# Substitutions in a nanobody against Thermus Cas2

A tyrosine stands out among the lysines, arginines and leucines on the helices of this site. It belongs to the target, the CRISPR-associated endoribonuclease Cas2 from Thermus.

Target sequence: MAKRLYAVAYDIPDDTRRIKLANLLKSYGERVQLSVFECYLDEKLLEDLRARARRLLDLGQDALRIYPVAGRVEVLGVGPLPSPRELAVV

Starting nanobody sequence: QVQLQESGGGLVQPGGSLRLSCAASGDISRIFAVGWYRQSPGKQRELVATIFSNGNTYHVYSVKGRFTISRENAKNAWYLQMNSLKPEDTGVYYCHAMDDDVDESWGQGTQVTVSS

A model of the two together, with the target as the first chain:
């Protein structure tokens, strides 16, 4: 199965759920901005990520978006950010 | 609850091979992903490869075709086979485990040095 690049972005108000989601995403990819990861996933890994994220999210309060990236990513400014502690950046 | 111990690091010439081992003890039944990360001097710790409990694997592009992550079910052990090593692969390699509660465990790391 061919892997594809996905941008995974989230907006999660609760500190505990936000930290856990960020930790989950570390296994699938790299944090490139405070609340954005870039993950190389095939269909099986995407389904696995989706299922585990759904278990963490509160669908009434949280947002998670998964964008397939079709082209090159343009970077203006500094490259991928260091992986800061979620609490220290918020 | 989960303790991880890496072994197998060392000094190797470019083009050489090493096999890293990660032994786990404690409550390993809930681990869903084991990964290898590496940290080069002055850089952040970065993912190298992950193996999930369902057998799926992921390797970052820079190591694809050269490194292979695997698991030995009978021994609660995970491996990173590193072939065709390059000086840029030099760093401290860490075993990482994530459980179903998204709690992570880290080993203490093993040094890999690839020198010409």
């Amino acid at each position: 199965m061919a892997k594809r690049l996905y941008a995974v972005a989230y907006d999660i108000p609760d500190d505990t759920r936000r930290i856990k989601l960020a930790n989950l995403l570390k296994s699938y990819g790299e944090r490139v901005q405070l609340s954005v990861f870039e993950c190389y996933l095939d269909e099986k890994l995407l389904e696995d990520l989706r299922a585990r994220a759904r278990r963490l999210l509160d669908l009434g309060q949280d947002a998670l978006r998964i964008y397939p990236v079709a082209g090159r990513v343009e970077v203006l400014g500094v490259g991928p950010l260091p992986s800061p502690r979620e609490l220290a950046v918020v | 609850q989960v303790q991880l111990q890496e072994s197998g690091g060392g000094l190797v010439q470019p083009g050489g091979s090493l096999r890293l081992s990660c032994a786990a003890s404690g409550d390993i039944s809930r681990i869903f992903a084991v990964g290898w990360y590496r940290q080069s001097p002055g850089k952040q710790r970065e993912l190298v490869a992950t193996i999930f409990s369902n057998g799926n694997t992921y390797h970052v592009y820079s190591v694809k075709g050269r490194f292979t992550i695997s698991r030995e079910n009978a021994k609660n052990a995970w491996y990173l086979q590193m072939n065709s090593l390059k000086p840029e692969d030099t760093g401290v390699y860490y075993c990482h485990a994530m459980d179903d509660d998204v709690d992570e465990s880290w080993g203490q790391g093993t040094q890999v040095t690839v020198s010409s």

Every structure and effect described here is computed by prediction rather than measured. Numbering runs sequentially along each chain, without an antibody scheme. Each design alters the template, meaning the best binder so far, and is compared with it.

## Phe32Pro

Binder Phe32, in CDR1, rests against target Leu24 and Arg52. Is Phe32Pro tolerated without loss of predicted affinity?

Result: No, predicted affinity falls, and the template stays. No reliable binding position emerges, so contacts cannot explain the loss. Proline may both remove useful packing and distort the loop.

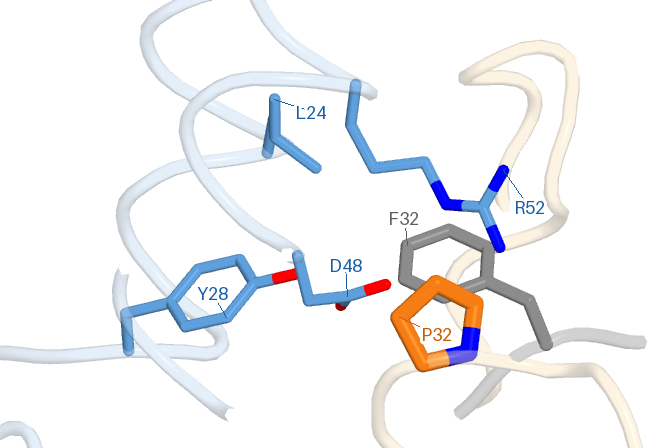
Phe32Pro, with the old side chain in gray, the new one in orange, and target Leu24, Tyr28, Asp48 and Arg52 in blue. Only one of the repeated predictions is pictured each time, with dashes for its possible hydrogen bonds; the text goes by what most predictions agree on, which may be fewer bonds.

## Phe52Leu

In CDR2, binder Phe52 lies against target Tyr28 and Leu45. Is Phe52Leu bad news for binding?

Result: No, the prediction is neutral, and Phe52 stays. Leucine keeps the contact with target Tyr28 but loses Leu45, suggesting that a smaller hydrophobic group can suffice here.

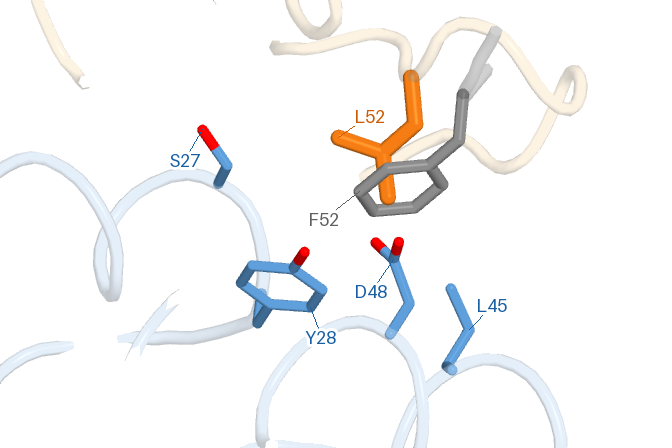
Phe52Leu beside target Ser27, Tyr28, Leu45 and Asp48.

## Met98Asn

Binder Met98, in CDR3, touches target Asn23. Is the Met98Asn design a better binder than the template?

Result: Yes, it is predicted to be far better and becomes the template. Asparagine hydrogen-bonds to target Ser27 and the backbone of target Asn23. Its amide, both donor and acceptor, probably suits this polar stretch of helix better than methionine does.

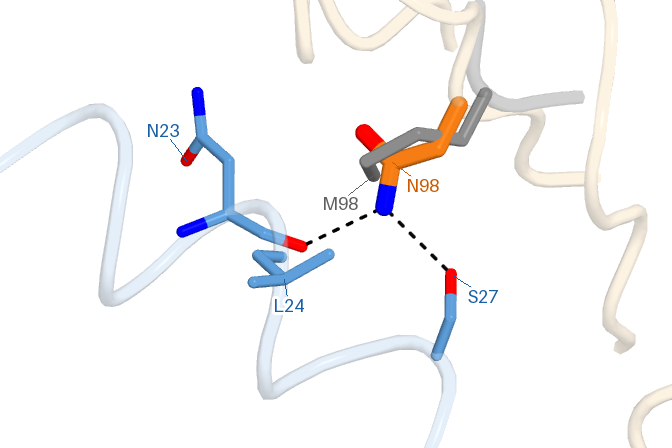
Met98Asn beside target Asn23, Leu24 and Ser27.

## Asp100Asn

Binder Asp100, in CDR3, forms a salt bridge with target Arg52. What does Asp100Asn do to affinity?

Result: It leaves predicted affinity about unchanged and is not adopted. A hydrogen bond to the same arginine replaces the salt bridge and apparently makes up for it.

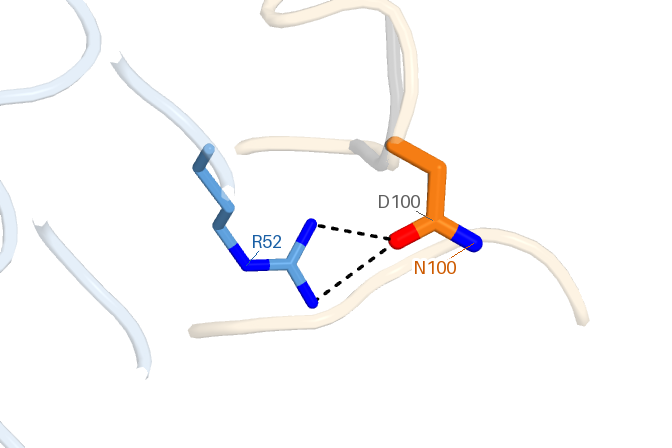
Asp100Asn beside target Arg52.

## Thr50Phe

Binder Thr50, in CDR2, sits against target Ser27 and hydrogen-bonds to its backbone. Does Thr50Phe make a better or a worse binder?

Result: A worse one in the prediction, so Thr50 stays. Phenylalanine still touches the serine but has no hydroxyl, and the lost hydrogen bond is the likely cost.

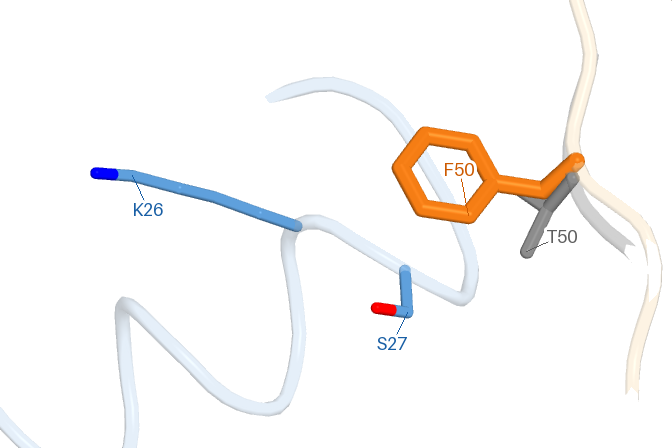
Thr50Phe beside target Lys26 and Ser27.

## Asp100Glu

Binder Asp100 still pairs with target Arg52. Is Asp100Glu, which lengthens the side chain by a carbon, tolerated without loss of affinity?

Result: Yes, predicted affinity even improves, and this becomes the template. The salt bridge persists, while binder framework residues Tyr37 and Leu47 gain hydrogen bonds with target Gly29 and Glu30, respectively. The extra reach may let the framework settle against that target strand.

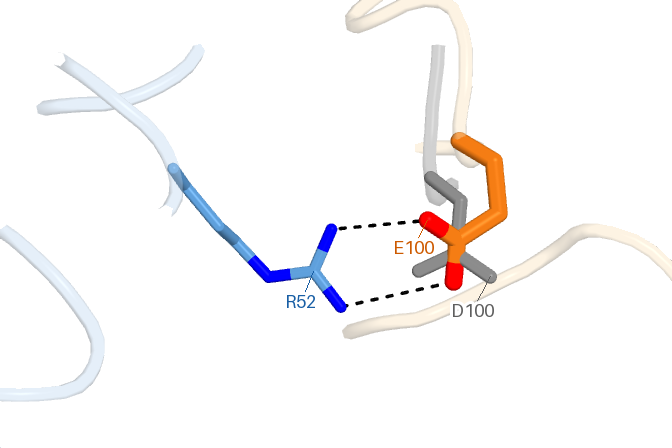
Asp100Glu beside target Arg52.

## Asn98Met

Binder Asn98 hydrogen-bonds to target Ser27 and the Asn23 backbone. With Glu100 now in the binder, is a return to methionine bad news?

Result: Yes, modelled binding suffers greatly, and Asn98 stays. Methionine merely leans on target Asn23, and the framework bonds to target Gly29 and Glu30 disappear. The amide's hydrogen bonds seem to matter with either acid at binder position 100.

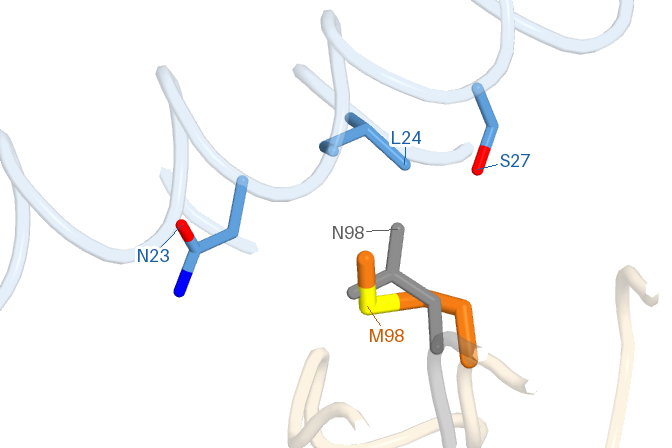
Asn98Met beside target Asn23, Leu24 and Ser27.

## Phe52Tyr

Binder Phe52 now contacts target Ser27, Tyr28 and Leu45. Does the Phe52Tyr design, with its added hydroxyl, bind better than the template?

Result: No, it is predicted to be a poorer binder and is dropped. Tyrosine keeps its contact with target Tyr28 and Leu45 and hydrogen-bonds to the Ser27 backbone, but binder Thr50 loses its own bond there. The hydroxyl may simply displace a better-placed partner.

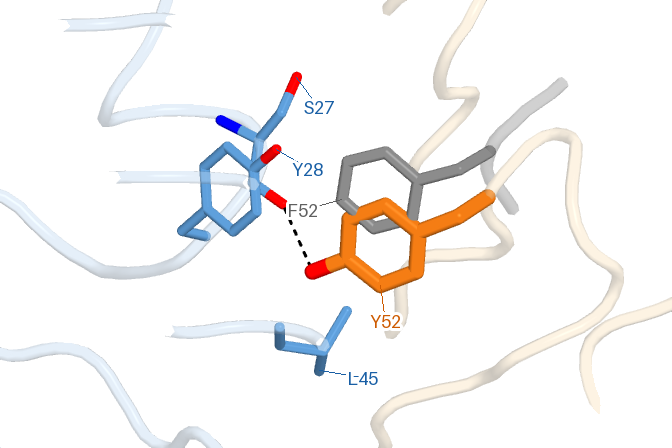
Phe52Tyr beside target Ser27, Tyr28 and Leu45.

## Asp103Gly

In CDR3, binder Asp103 makes a salt bridge with target Lys20. What does Asp103Gly do to affinity?

Result: It lowers predicted affinity sharply, so Asp103 stays. Glycine makes no lasting contact with the target, and neighbouring binder Val102 loses its backbone hydrogen bond to target Asn23. The charge pair probably anchors this part of the loop, which glycine may also loosen.

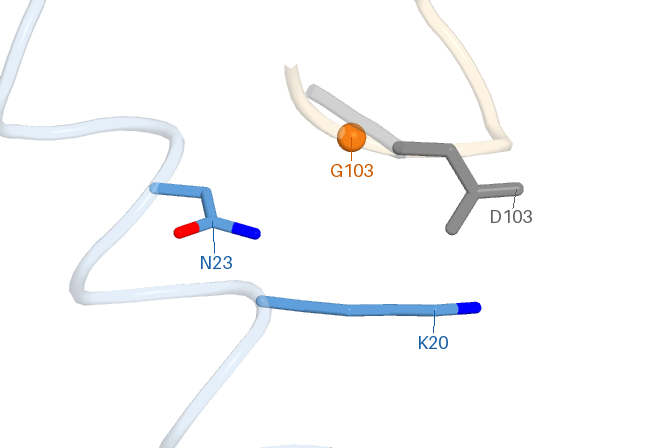
Asp103Gly beside target Lys20 and Asn23.

## Phe52Asp

The ring of binder Phe52 meets target Ser27, Tyr28 and Leu45. Does aspartate in its place make a better or a worse binder?

Result: A far worse one, as modelled, and the template stands. Aspartate only grazes target Leu45, and binder Thr50 loses its bond to target Ser27. Unlike leucine, a short charged group seems unable to cover this hydrophobic patch.

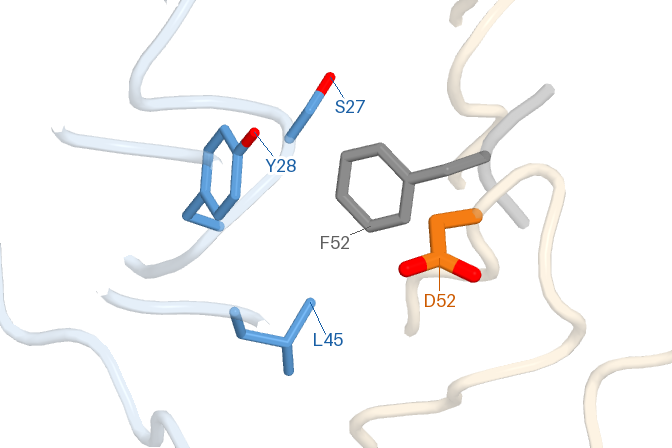
Phe52Asp beside target Ser27, Tyr28 and Leu45.

## Val102Asp

Binder Val102, in CDR3, nestles against target Lys20, Asn23 and Leu24, with a backbone hydrogen bond to Asn23. Is Val102Asp tolerated without loss of affinity?

Result: No, computed affinity drops, and Val102 stays. The backbone bond and the contact with target Lys20 survive, but packing against Asn23 and Leu24 is lost. Nonpolar surface appears more useful here than a charge near the lysine.

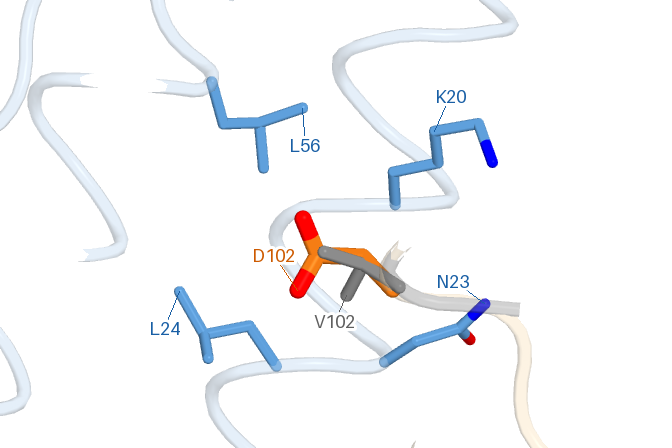
Val102Asp beside target Lys20, Asn23, Leu24 and Leu56.

## Phe32His, Asn56Asp, Asp101Lys and Val102Met

Binder Phe32 touches target Leu24 and Arg52, while binder Asn56, in CDR2, touches target Lys44 and hydrogen-bonds to Asp48. In CDR3, the Asp101 backbone bonds to target Lys20, and Val102 meets target Lys20, Asn23 and Leu24. Are these four substitutions together bad news?

Result: Yes, predicted binding suffers badly, and none is kept. His32 hydrogen-bonds to target Arg52 but trades Leu24 for Tyr28, and Asp56 lands near the like charge of target Asp42. Lys101 keeps the backbone bond, and Met102 reaches target Leu56. Repulsion or altered packing could contribute, but no single substitution can be blamed.

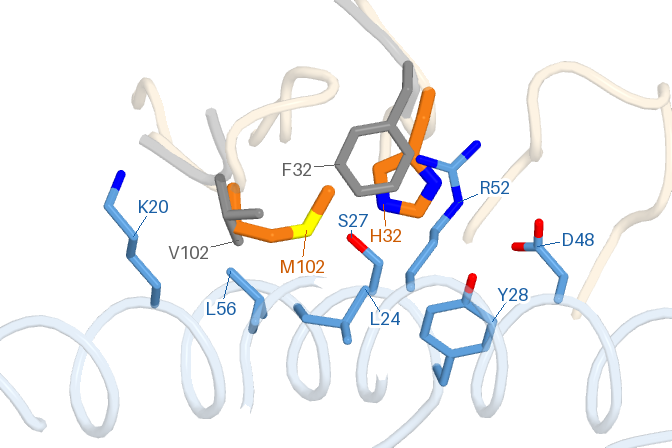
Val102Met and Phe32His with target residues including Lys20, Leu24, Tyr28, Arg52 and Leu56.

## Phe32Asn

Binder Phe32 spans target Leu24 and Arg52. Is the Phe32Asn design a better binder than the template?

Result: No, it is expected to bind far more poorly, so Phe32 stays. Asparagine only brushes target Arg52, and binder Glu100 loses its salt bridge to that residue. The ring probably covers the leucine and helps position the arginine.

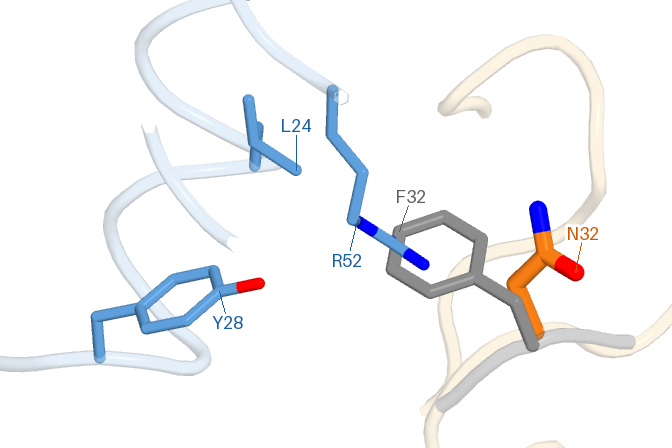
Phe32Asn beside target Leu24, Tyr28 and Arg52.

## Asn54Arg, Asn56Asp, Asn98Met and Glu100Asp

In CDR2, binder Asn54 and Asn56 hydrogen-bond to target Asp48, with Asn56 also touching target Lys44. Binder Asn98 bonds to target Asn23 and Ser27, and binder Glu100 pairs with target Arg52. What does this combination do to affinity?

Result: It lowers predicted affinity greatly and is discarded. Arg54 bonds to the backbone of target Lys44, and Asp56 again lies near target Asp42. Met98 forfeits the amide's hydrogen bonds, while Asp100 keeps the salt bridge. Asn98Met was very costly alone and may explain much of the loss, though the effects are not separated here.

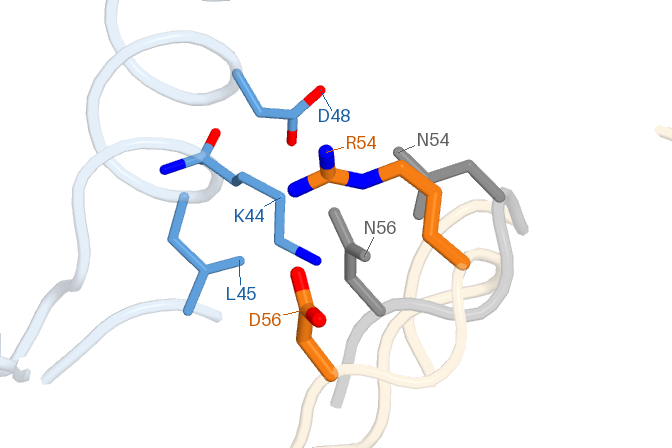
Asn56Asp and Asn54Arg beside target Lys44, Leu45 and Asp48.

## Asn98Asp

Binder Asn98 bonds to target Ser27 and the Asn23 backbone. Does the similarly shaped aspartate make a better or a worse binder?

Result: A far worse one by prediction, so Asn98 stays. The modelled complex is too uncertain to supply contacts. Aspartate cannot donate a hydrogen bond to a backbone carbonyl, and burying its charge may add to the cost.

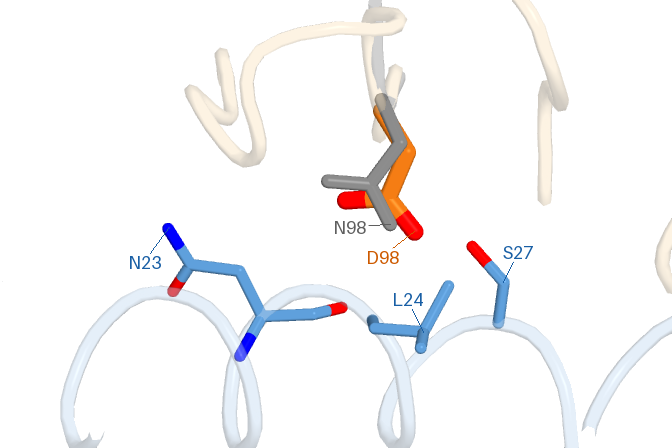
Asn98Asp, laid onto the template's pose, beside target Asn23, Leu24 and Ser27.

## Phe52Trp, Asn56Asp, Tyr58Met and Val102Trp

In the binder's CDR2, Phe52 meets target Ser27, Tyr28 and Leu45; Asn56 meets target Lys44 and Asp48; and Tyr58 meets target Lys3, Tyr40 and Leu45. Binder Val102 rests on target Lys20, Asn23 and Leu24. Are the four substitutions tolerated without loss of affinity?

Result: Yes, predicted affinity even improves, and all four enter the template. Trp52 lies against target Tyr28 and Leu45 and hydrogen-bonds to the tyrosine. Asp56 now forms a salt bridge with target Lys44, while Met58 retains only target Lys3. Trp102 spreads across target Lys20, Leu24, Arg55 and Leu56, keeps the backbone bond to Asn23, and bonds to the backbone of Arg52. Binder Glu100 also gains a salt bridge with target Arg55.

The tryptophans plausibly help by combining a broad nonpolar face with a hydrogen-bond donor, but the gain can only be credited to the set.

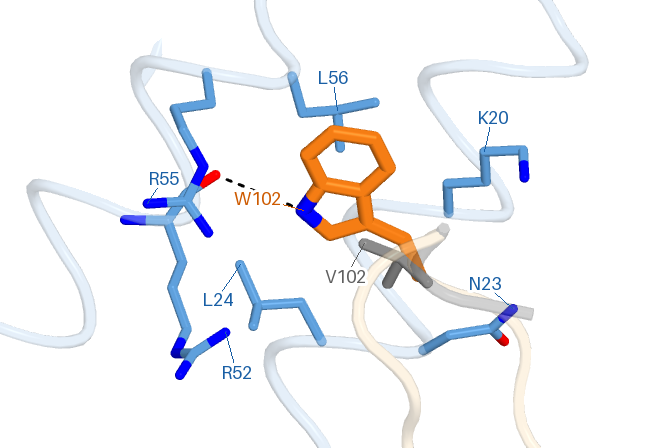
Val102Trp among target Lys20, Asn23, Leu24, Arg52, Arg55 and Leu56.

## Phe32Met, Glu100Pro, Asp101Arg and Glu104Asp

Binder Phe32 now touches target Leu24, Tyr28 and Arg52. In CDR3, Glu100 pairs with target Arg52 and Arg55, the Asp101 backbone bonds to target Lys20, and Glu104 touches target Asn23 and pairs with Lys26. Is this set bad news for binding?

Result: Yes, predicted binding suffers severely, and the template stands. The binder cannot be placed reliably, so the cause is unresolved. Losing acidic groups beside a basic surface is one possibility.

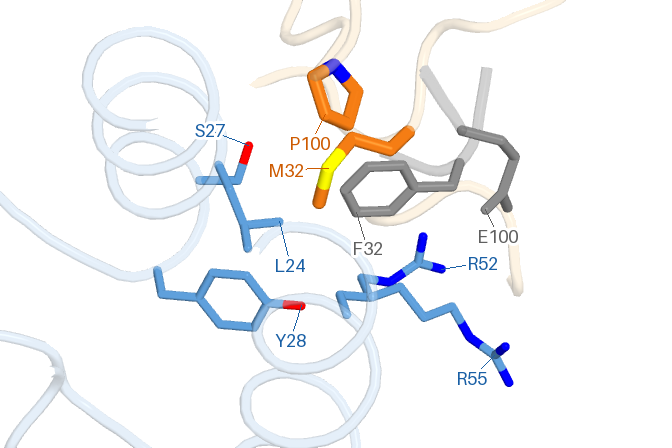
Phe32Met and Glu100Pro with target Leu24, Ser27, Tyr28, Arg52 and Arg55.

## What does this target want from a binder?

The best design carries Phe52Trp, Asn56Asp, Tyr58Met, Met98Asn, Asp100Glu and Val102Trp. It is predicted to bind far better than the starting nanobody, and its interface is modelled with confidence.

Final sequence: QVQLQESGGGLVQPGGSLRLSCAASGDISRIFAVGWYRQSPGKQRELVATIWSNGDTMHVYSVKGRFTISRENAKNAWYLQMNSLKPEDTGVYYCHANDEDWDESWGQGTQVTVSS

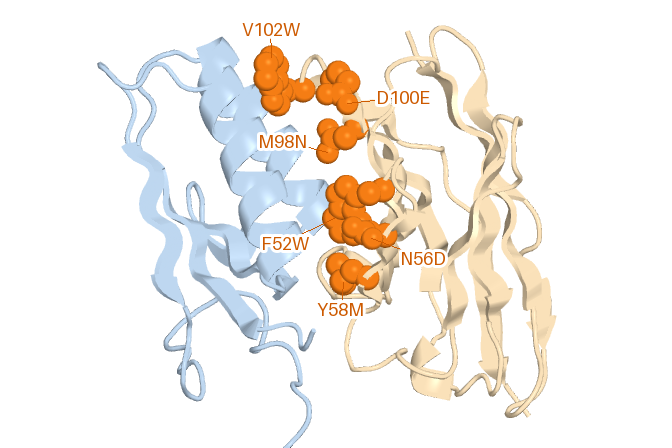
The final complex, with the target in pale blue, the binder in pale orange, and side chains that differ from the start as orange spheres.

The predictions favor a CDR3 with asparagine at 98, the clearest single gain, bonding to target Asn23 and Ser27. Around it they favor acids facing the target's basic residues: Asp103 for target Lys20, and Glu100, in preference to aspartate, for target Arg52 and Arg55.

They also favor hydrophobic cover for target Leu24, Tyr28, Leu45 and Leu56, supplied by binder Phe32 and positions 52 and 102. Tryptophan serves at the latter two, although it was tried only alongside binder Asp56 and Met58. Binder Thr50 adds a small hydrogen-bonding side chain, and framework Tyr37 and Leu47 engage the target strand.

The predictions argue against proline or asparagine at binder position 32, phenylalanine at 50, tyrosine at 52, methionine at 98 and glycine at 103. Although the site is rich in positive charge, they also disfavor aspartate at 52, 98 and 102, where the target seems to need nonpolar surface or a hydrogen-bond donor.